The chemical problem at this site on the Sutterella molybdenum cofactor guanylyltransferase is that greasy side chains, glycine-rich loops and charged groups all sit close together. A binder has to cover the nonpolar surface without leaving polar groups stranded. The binding outcomes described here, like the structures, came from computer prediction and were not measured.

Target sequence: MTKTAVAAPERANTIGLVLAGGRATRMGGVNKGLVLFNGEPMAGRVIRTLAGQVSHVWVSANRDADAFVKLGAQKVFADVLEGFPGPLAALDSLNERLRTEGTEGVEWILTVPCDVPLVPETLLEVFVGAFDGSPAYTIETGGYDQNTISLVHVSVLPTVRPFLEGGDRKLGLWFERQGRGHVHWDGPKSDFYNVNAPQDLRQLESEAKTGALRR

Starting binder, a 91-residue minibinder: SNEEELDKALKDMVYGFQEAGGQEERKAVALKYYDIVMKAIGKVPKLSDSMKKFIAALNNAVSVIKNGEDSEEALDELISALAMAIVDRQQ

Modelled complex:
Amino acid sequence: MTKTAVAAPERANTIGLVLAGGRATRMGGVNKGLVLFNGEPMAGRVIRTLAGQVSHVWVSANRDADAFVKLGAQKVFADVLEGFPGPLAALDSLNERLRTEGTEGVEWILTVPCDVPLVPETLLEVFVGAFDGSPAYTIETGGYDQNTISLVHVSVLPTVRPFLEGGDRKLGLWFERQGRGHVHWDGPKSDFYNVNAPQDLRQLESEAKTGALRR
Amino acid sequence: SNEEELDKALKDMVYGFQEAGGQEERKAVALKYYDIVMKAIGKVPKLSDSMKKFIAALNNAVSVIKNGEDSEEALDELISALAMAIVDRQQ
């Protein structure tokens, strides 16, 4: 099958989407995006880093919308579909908003979870360099798919709802159906480490201080 | 400064919640930090709207806990208000 022609990604036609929804995004009752990382809410770092490389930053969150706006999100939206937590529910809700409110020139979505505090400033640049006409891409690190770190064209978003309603839930399977490109990350694997437990937080805080000193 | 002491107390409370493994530990965090935070609040001259909402949520959560009531919702509200207060104070 030939791929549908899509415009190349660039800052001007790409928004960042920070995933801060769902029950799995809480730590000790704290929304993971609002967990303190070196004394600041973790999503604040992610939003700031994405703001430097995309046109606008939006947040998918089911709670704490006012806090994410204060952290720099231009839009915050909740899931539309009940019973479907996770990144696909966020993409479905984004599609609904683009369909009803207009695209505003958005063609690409750079998606990052709120719990990846070391997300690189070069992420979009790397996806742009790997662009080959596919409407979807995910990062791969050391042989592991990072399906929540993705670049997705708006043209594939309408496929999310039928996929979910058909009974499938696996993000990776949805990406396979889009013919997604795997983009190998040559930088440190820790750039994409998630904070899942308090020890992860302490480890990554130490690594961030070392990285900050080199900047 | 008194503002820095308040900020530290609020952040220490969030760190406490981040380490809590379940509802009993969450209750303990709320009770432990009540006096610490209220003392720090008493040393600052003005309180923002987000701080006032946090104080109300904290008083409610402590009341619910001490009355032996189901505190899950009160603790969720407290944690959200605490996070918002921290975000607001960093601006």
């Amino acid at each position: 099958m030939t791929k549908t022609a899509v415009a190349a990604p660039e800052r001007a036609n790409t928004i960042g989407l920070v995933l801060a929804g769902g029950r799995a995004t809480r730590m000790g009752g704290v929304n993971k995006g609002l967990v303190l990382f070196n004394g600041e809410p973790m999503a604040g770092r992610v939003i700031r880093t994405l703001a430097g490389q995309v046109s606008h930053v939006w947040v998918s969150a089911n709670r704490d919308a006012d806090a994410f706006v204060k952290l720099g999100a231009q839009k915050v939206f909740a899931d539309v579909l009940e019973g479907f937590p996770g990144p696909l529910a966020a993409l479905d809700s984004l599609n609904e908003r683009l369909r009803t409110e207009g695209t505003e020139g958005v063609e690409w979505i750079l998606t990052v979870p709120c719990d990846v505090p070391l997300v690189p400033e070069t992420l979009l640049e790397v996806f742009v360099g790997a662009f080959d006409g596919s409407p979807a891409y995910t990062i791969e690190t050391g042989g592991y798919d990072q399906n929540t770190i993705s670049l997705v064209h708006v043209s594939v978003l309408p496929t999310v709802r039928p996929f979910l309603e058909g009974g499938d839930r696996k993000l990776g399977l949805w990406f396979e159906r889009q013919g997604r490109g795997h983009v190998h990350w040559d930088g440190p694997k820790s750039d994409f480490y998630n904070v899942n437990a308090p020890q992860d937080l302490r480890q990554l805080e130490s690594e961030a201080k070392t990285g900050a000193l080199r900047r | 400064s008194n503002e820095e002491e308040l900020d530290k107390a609020l952040k220490d409370m969030v760190y406490g919640f981040q380490e809590a493994g379940g509802q009993e530990e969450r209750k303990a965090v709320a009770l432990k930090y009540y006096d610490i935070v209220m003392k720090a609040i008493g040393k600052v001259p003005k309180l923002s709207d987000s701080m006032k909402k946090f104080i109300a949520a904290l008083n409610n959560a402590v009341s619910v806990i001490k009355n032996g009531e189901d505190s899950e919702e009160a603790l969720d509200e407290l944690i959200s208000a605490l996070a918002m207060a921290i975000v607001d104070r960093q601006q």

The binder met the target mainly through helices 1 and 4. Every swap below was made in the binder, with positions counted along its sequence, and each step was compared with the working design, meaning the best one up to that point.

Step 1 was V87T+Q91S, at the far end of helix 4. V87 had rested against target K70 and L71, and Q91 had hydrogen-bonded to that lysine's backbone. The variant was predicted to bind far worse, with no reliable placement on the target. Threonine may have put a hydroxyl into a nonpolar contact, though the shorter serine could also have been responsible.

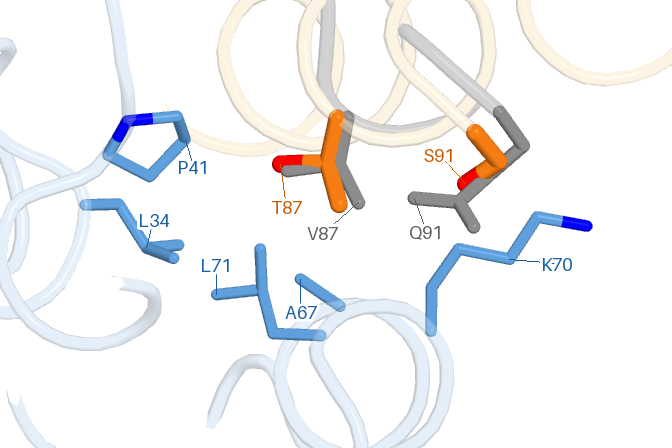
V87T+Q91S beside target P41, A67, K70 and L71, with old side chains in gray, new ones in orange and target residues in blue. These views use one predicted model apiece and draw its polar contacts as dashes; the text goes by what most predictions agree on, which may be fewer bonds.

Step 2 combined R26H+D76L+I86N+V87F. Binder R26 had grazed target G28 and G29, D76 had paired with the target's own R26, I86 had touched target L36, and V87 had met target K70 and L71. The combination was computed to be highly unfavorable, and its binding mode was uncertain. A lost salt bridge, a polar group beside leucine and an oversized ring were all possible causes.

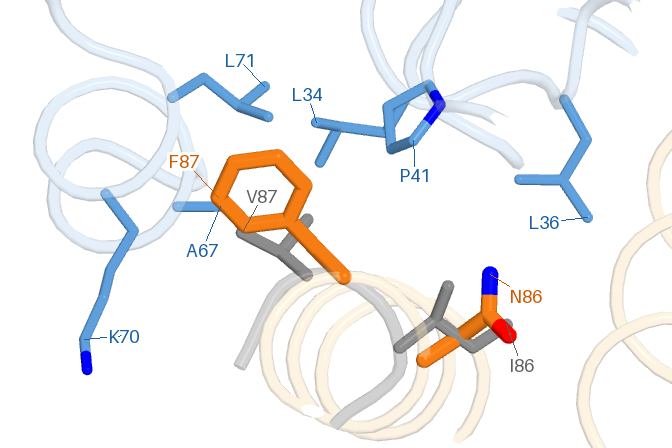
V87F+I86N overlaid on the earlier design's pose, near target L36, K70 and L71.

Step 3 was V14M+V87I. V14 in helix 1 had touched target L36, while V87 lay against target K70 and L71. This pair was far superior by the score and became the working design. M14 reached target V30 as well as L36, and I87 added target P41 and A67 to its neighbors. Both larger nonpolar side chains plausibly filled space that valine had left open, though their shares could not be separated.

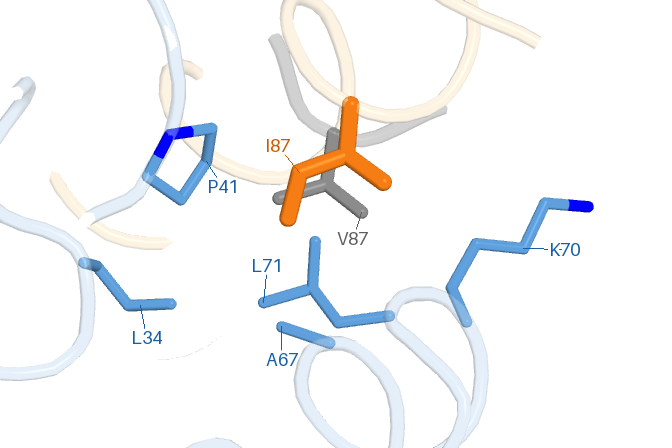
V87I among target L34, P41, A67, K70 and L71.

Step 4 introduced K11I+I36K+V62I+I79V. K11 had lain against target L36 and I79 against target G29 and V30, while the other positions had no stable target contact. The variant was predicted to bind better, and all four swaps were carried forward. I11 still touched L36, V79 kept only V30, and binder R26 hydrogen-bonded to the backbone of target G28, no longer crowding the target's R26. Less charge repulsion or a better nonpolar partner for L36 might have helped.

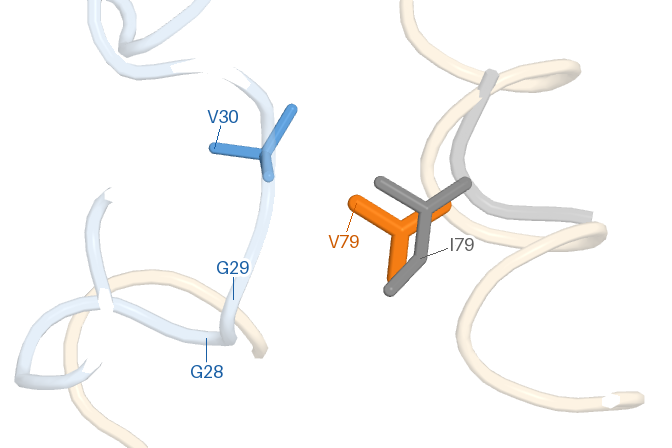
I79V beside target G28, G29 and V30.

Step 5 tried S80Y+I87R+D88I+Q91P. S80 had hydrogen-bonded to target R63 and D64, I87 had filled the target's P41/A67/K70/L71 patch, D88 had paired with target K70, and Q91 had brushed that lysine. The result was far inferior by the score, with no dependable complex. Putting arginine in a largely nonpolar patch beside a lysine, while removing the nearby acid, seemed a likely source of trouble.

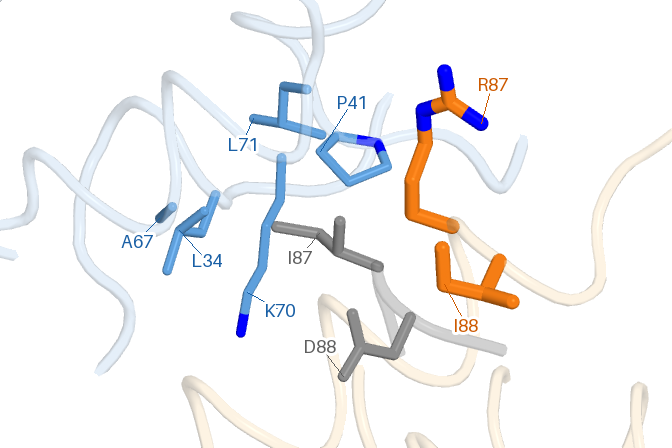
I87R+D88I near target P41, A67, K70 and L71.

Step 6 paired M14Y+I87V. M14 had covered target V30 and L36, and I87 occupied the patch around target L71. Predicted binding became much worse. Y14 added packing and a backbone hydrogen bond with target L34, but neighboring Y15 lost its hydrogen bonds to target N38 and E205, and V87 withdrew from target P41 and A67. The rigid ring may have nudged helix 1 out of position, outweighing its new contacts.

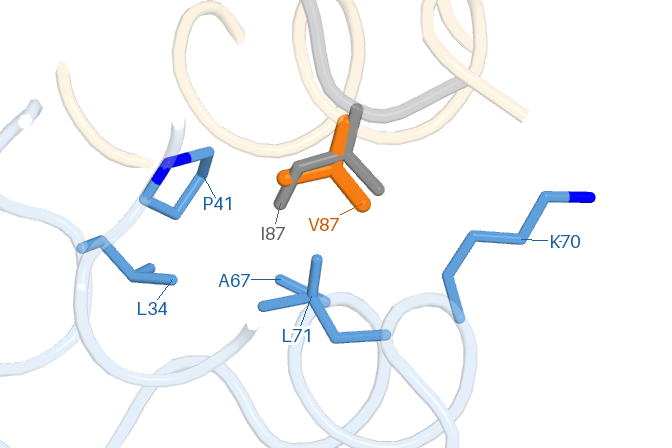
I87V with target P41, A67, K70 and L71.

Step 7 was M14K+Q18F, both in helix 1. M14 had lain across target V30 and L36, while Q18 had touched target V35 and L36 and hydrogen-bonded to the L36 backbone. The pair was computed to be strongly unfavorable, and no trustworthy pose emerged. Lysine brought charge to a greasy surface and phenylalanine could not replace the hydrogen bond, so either might have done the damage.

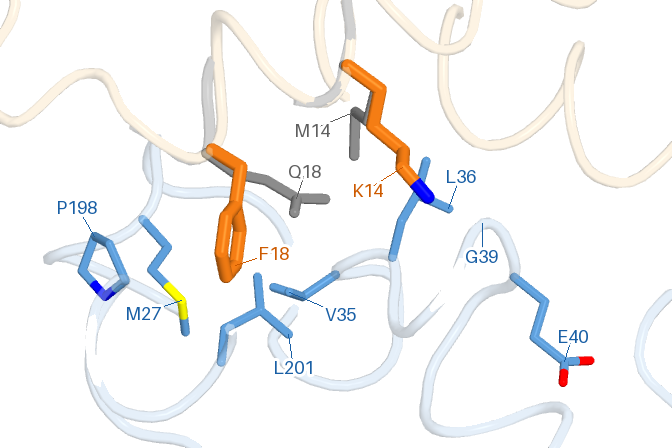
Q18F+M14K laid onto the earlier design's pose, near target M27, V35 and L36.

Step 8 made G16A+S80Y. G16 had no lasting target contact, and S80 had bonded to target R63 and D64. The score was essentially unchanged, so the working design stayed. Y80 leaned on target L34 and D64, perhaps trading hydrogen bonds for packing of similar value. This suggested that the other swaps had caused the loss in step 5.

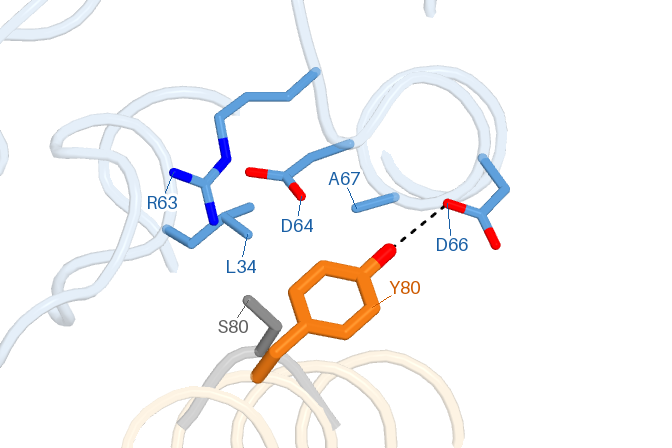
S80Y beside target L34, R63 and D64.

Step 9 was L58F+V79I. L58 in helix 3 had made no consistent target contact, and V79 had touched target V30. The variant was predicted to bind about as well and was not adopted. I79 regained target G29 and D76 paired with target R26, but binder R26 lost its bond to target G28 and again approached the target's R26. These changes may have canceled, and I79V now looked an unlikely explanation for step 4.

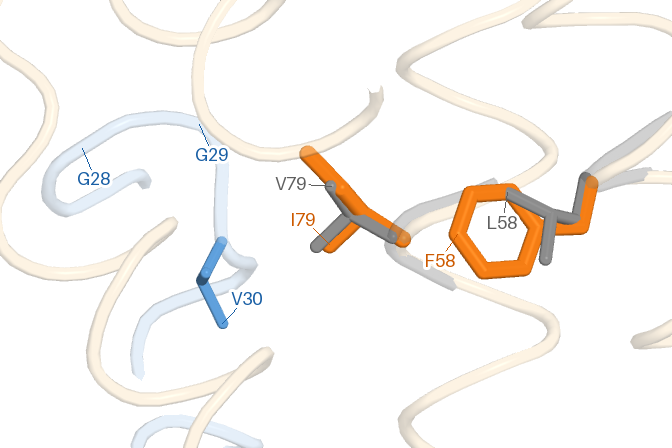
V79I+L58F, shown with target G28, G29 and V30.

Step 10 tested I87V+Q90L. I87 had sat in the patch around target L71, and Q90 had hydrogen-bonded to the backbone of target G39. The pair was computed to be roughly neutral, leaving the working design in place. V87 held target A67, K70 and L71, L90 only skimmed target G39 through P41, and Q91 bonded to the target K70 backbone. Valine being tolerable here pointed toward M14Y as the main problem in step 6.

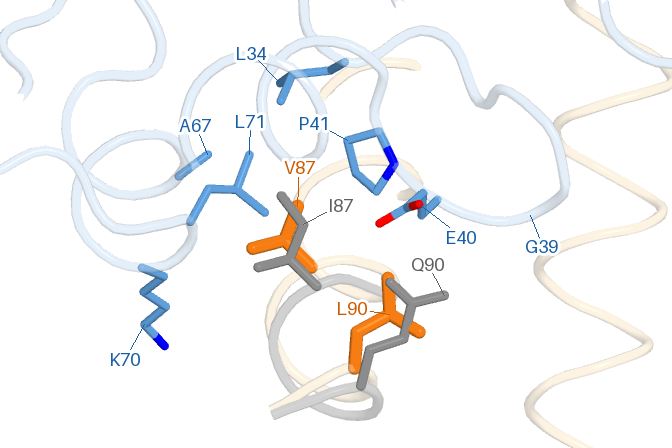
I87V+Q90L near target G39, E40, P41 and L71.

Step 11 was Q18N+Q90M. Both glutamines had hydrogen-bonded to target backbone, Q18 at L36 and Q90 at G39. By the score, the variant was greatly inferior. N18 made only glancing contacts, M90 settled against target E40 and P41, and I86 lost target L36. Since losing the Q90 bond had been tolerated in step 10, the likelier cause was that asparagine, one methylene shorter, could not reach its partner.

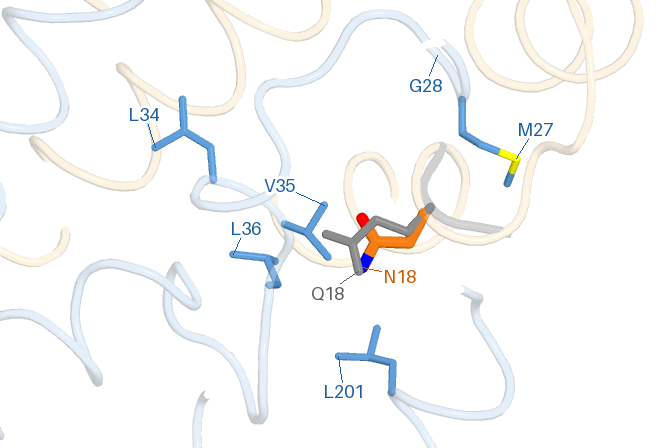
Q18N near target M27, V35, L36 and L201.

Step 12 brought Y15L+I87M. Y15 had lain against target L36 and E205, hydrogen-bonding to E205 and the backbone of target N38 and G39. I87 had filled its usual patch. The design was predicted to bind much worse. L15 made no steady contact, whereas M87 kept all of isoleucine's partners. Losing tyrosine's reach and hydroxyl was therefore the more plausible explanation.

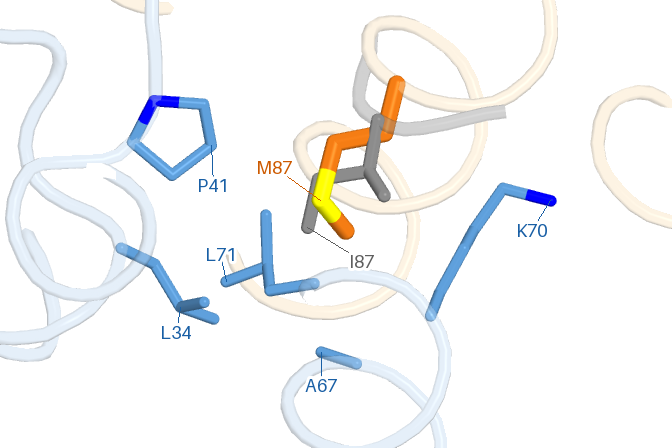
I87M among target P41, A67, K70 and L71.

Step 13 was E19V+M84Q. E19 had formed a salt bridge with target R202, and M84 had stretched across target D66, A67 and K70. The effect was computed to be very unfavorable. V19 merely brushed target P198, and Q84 kept only A67. Each helix had given up an interaction, one ionic and one packing, and either loss could have mattered.

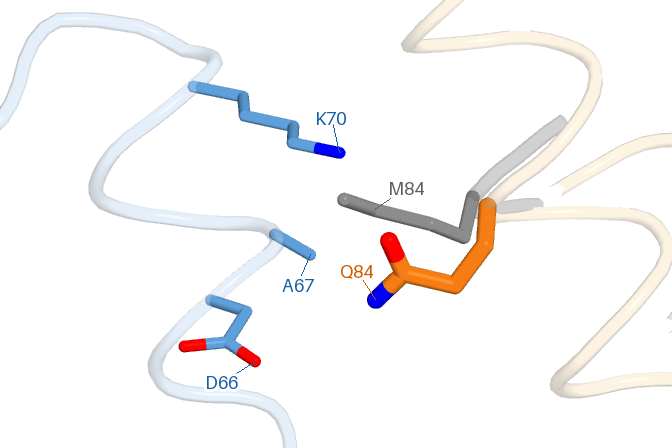
M84Q beside target D66, A67 and K70.

Step 14 combined Q18E+R26H+V79A+A83L. Q18 and binder R26 had bonded to the backbone of target L36 and G28, respectively, while V79 had touched target V30 and A83 target L34. This set was far inferior by the score. E18 and L83 kept their predecessors' contacts, H26 only packed against G28, and A79 left V30. Elsewhere, Y15 lost its bond to target N38 and I86 lost target L36. A partly buried charge at 18 or crowding at 83 was conceivable, but the contacts identified no single cause.

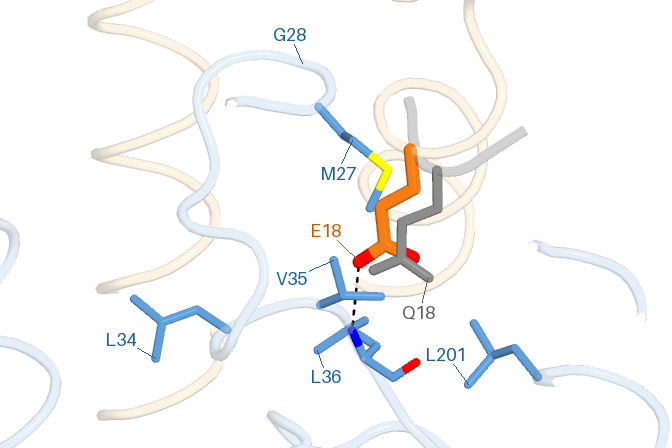
Q18E near target M27, L34, V35 and L36.

Step 15 was M14Y+D76P+V79I+I87V. M14 had covered target V30 and L36, D76 had paired with target R23, V79 had touched V30, and I87 had filled the patch around target L71. Binding was predicted to be far worse, and the binder could not be placed with confidence. With V79I and I87V each tolerated earlier, suspicion fell on the tyrosine and on proline, which removed a salt bridge and might have distorted helix 4.

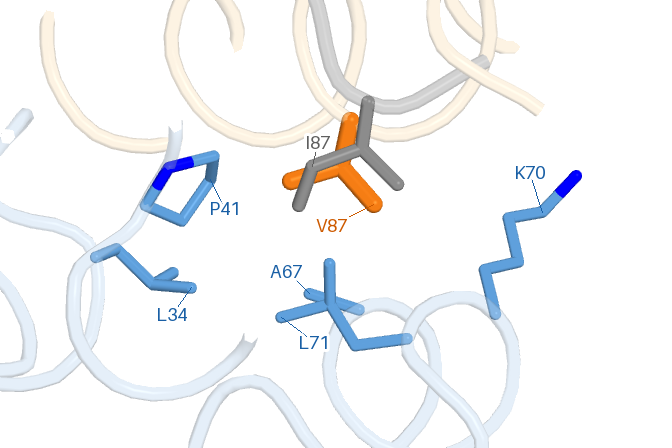
I87V shown against target L34, P41, A67, K70 and L71.

Step 16 made F17Q+D88E. The backbone of F17 had hydrogen-bonded to that of target G28, and D88 had formed a salt bridge with target K70. The pair was computed to be favorable and was kept. Q17 bonded backbone to backbone with target G29, and Q18 gained a similar bond with G28 plus packing on target M27 and V30. E88 only grazed K70, and binder R26 lost its G28 bond. A closer fit between helix 1 and the glycine-rich loop may explain the gain, though neither swap was tested alone.

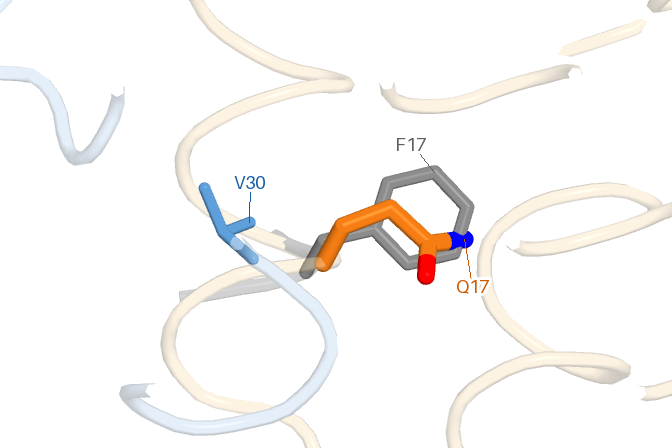
F17Q beside target V30.

That variant was the best overall, carrying K11I+V14M+F17Q+I36K+V62I+I79V+V87I+D88E. It was predicted to bind far better than the starting binder, with a confidently modeled interface.

Final sequence: SNEEELDKALIDMMYGQQEAGGQEERKAVALKYYDKVMKAIGKVPKLSDSMKKFIAALNNAISVIKNGEDSEEALDELVSALAMAIIERQQ

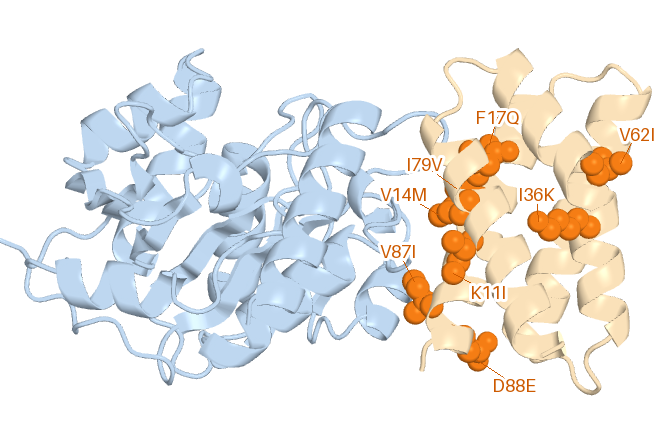
The whole final complex, with the target in pale blue, the binder in pale orange and side chains that differ from the start as orange spheres.

The predictions favored covering target V30, L34 and L36 with aliphatic side chains: isoleucine at binder positions 11 and 86, methionine at 14, valine or isoleucine at 79, and alanine at 83. They also favored methionine at 84 across target A67, and isoleucine at 87 against target P41 and L71, with valine tolerable in one setting. The polar anchors in the best designs were Y15 for target N38, G39 and E205, Q18 for the target L36 backbone, E19 for target R202, and D76 for a nearby target arginine. Positions 80 and 90 appeared more forgiving, and the salt bridge from 88 looked dispensable.

The predictions argued against tyrosine or lysine at 14, replacing Y15 or Q18, stripping the acid from 19 or 76, and polar or aromatic side chains at 84, 86 or 87 of the kinds tried here. Because swaps always came in groups, these preferences remain inferences about individual positions.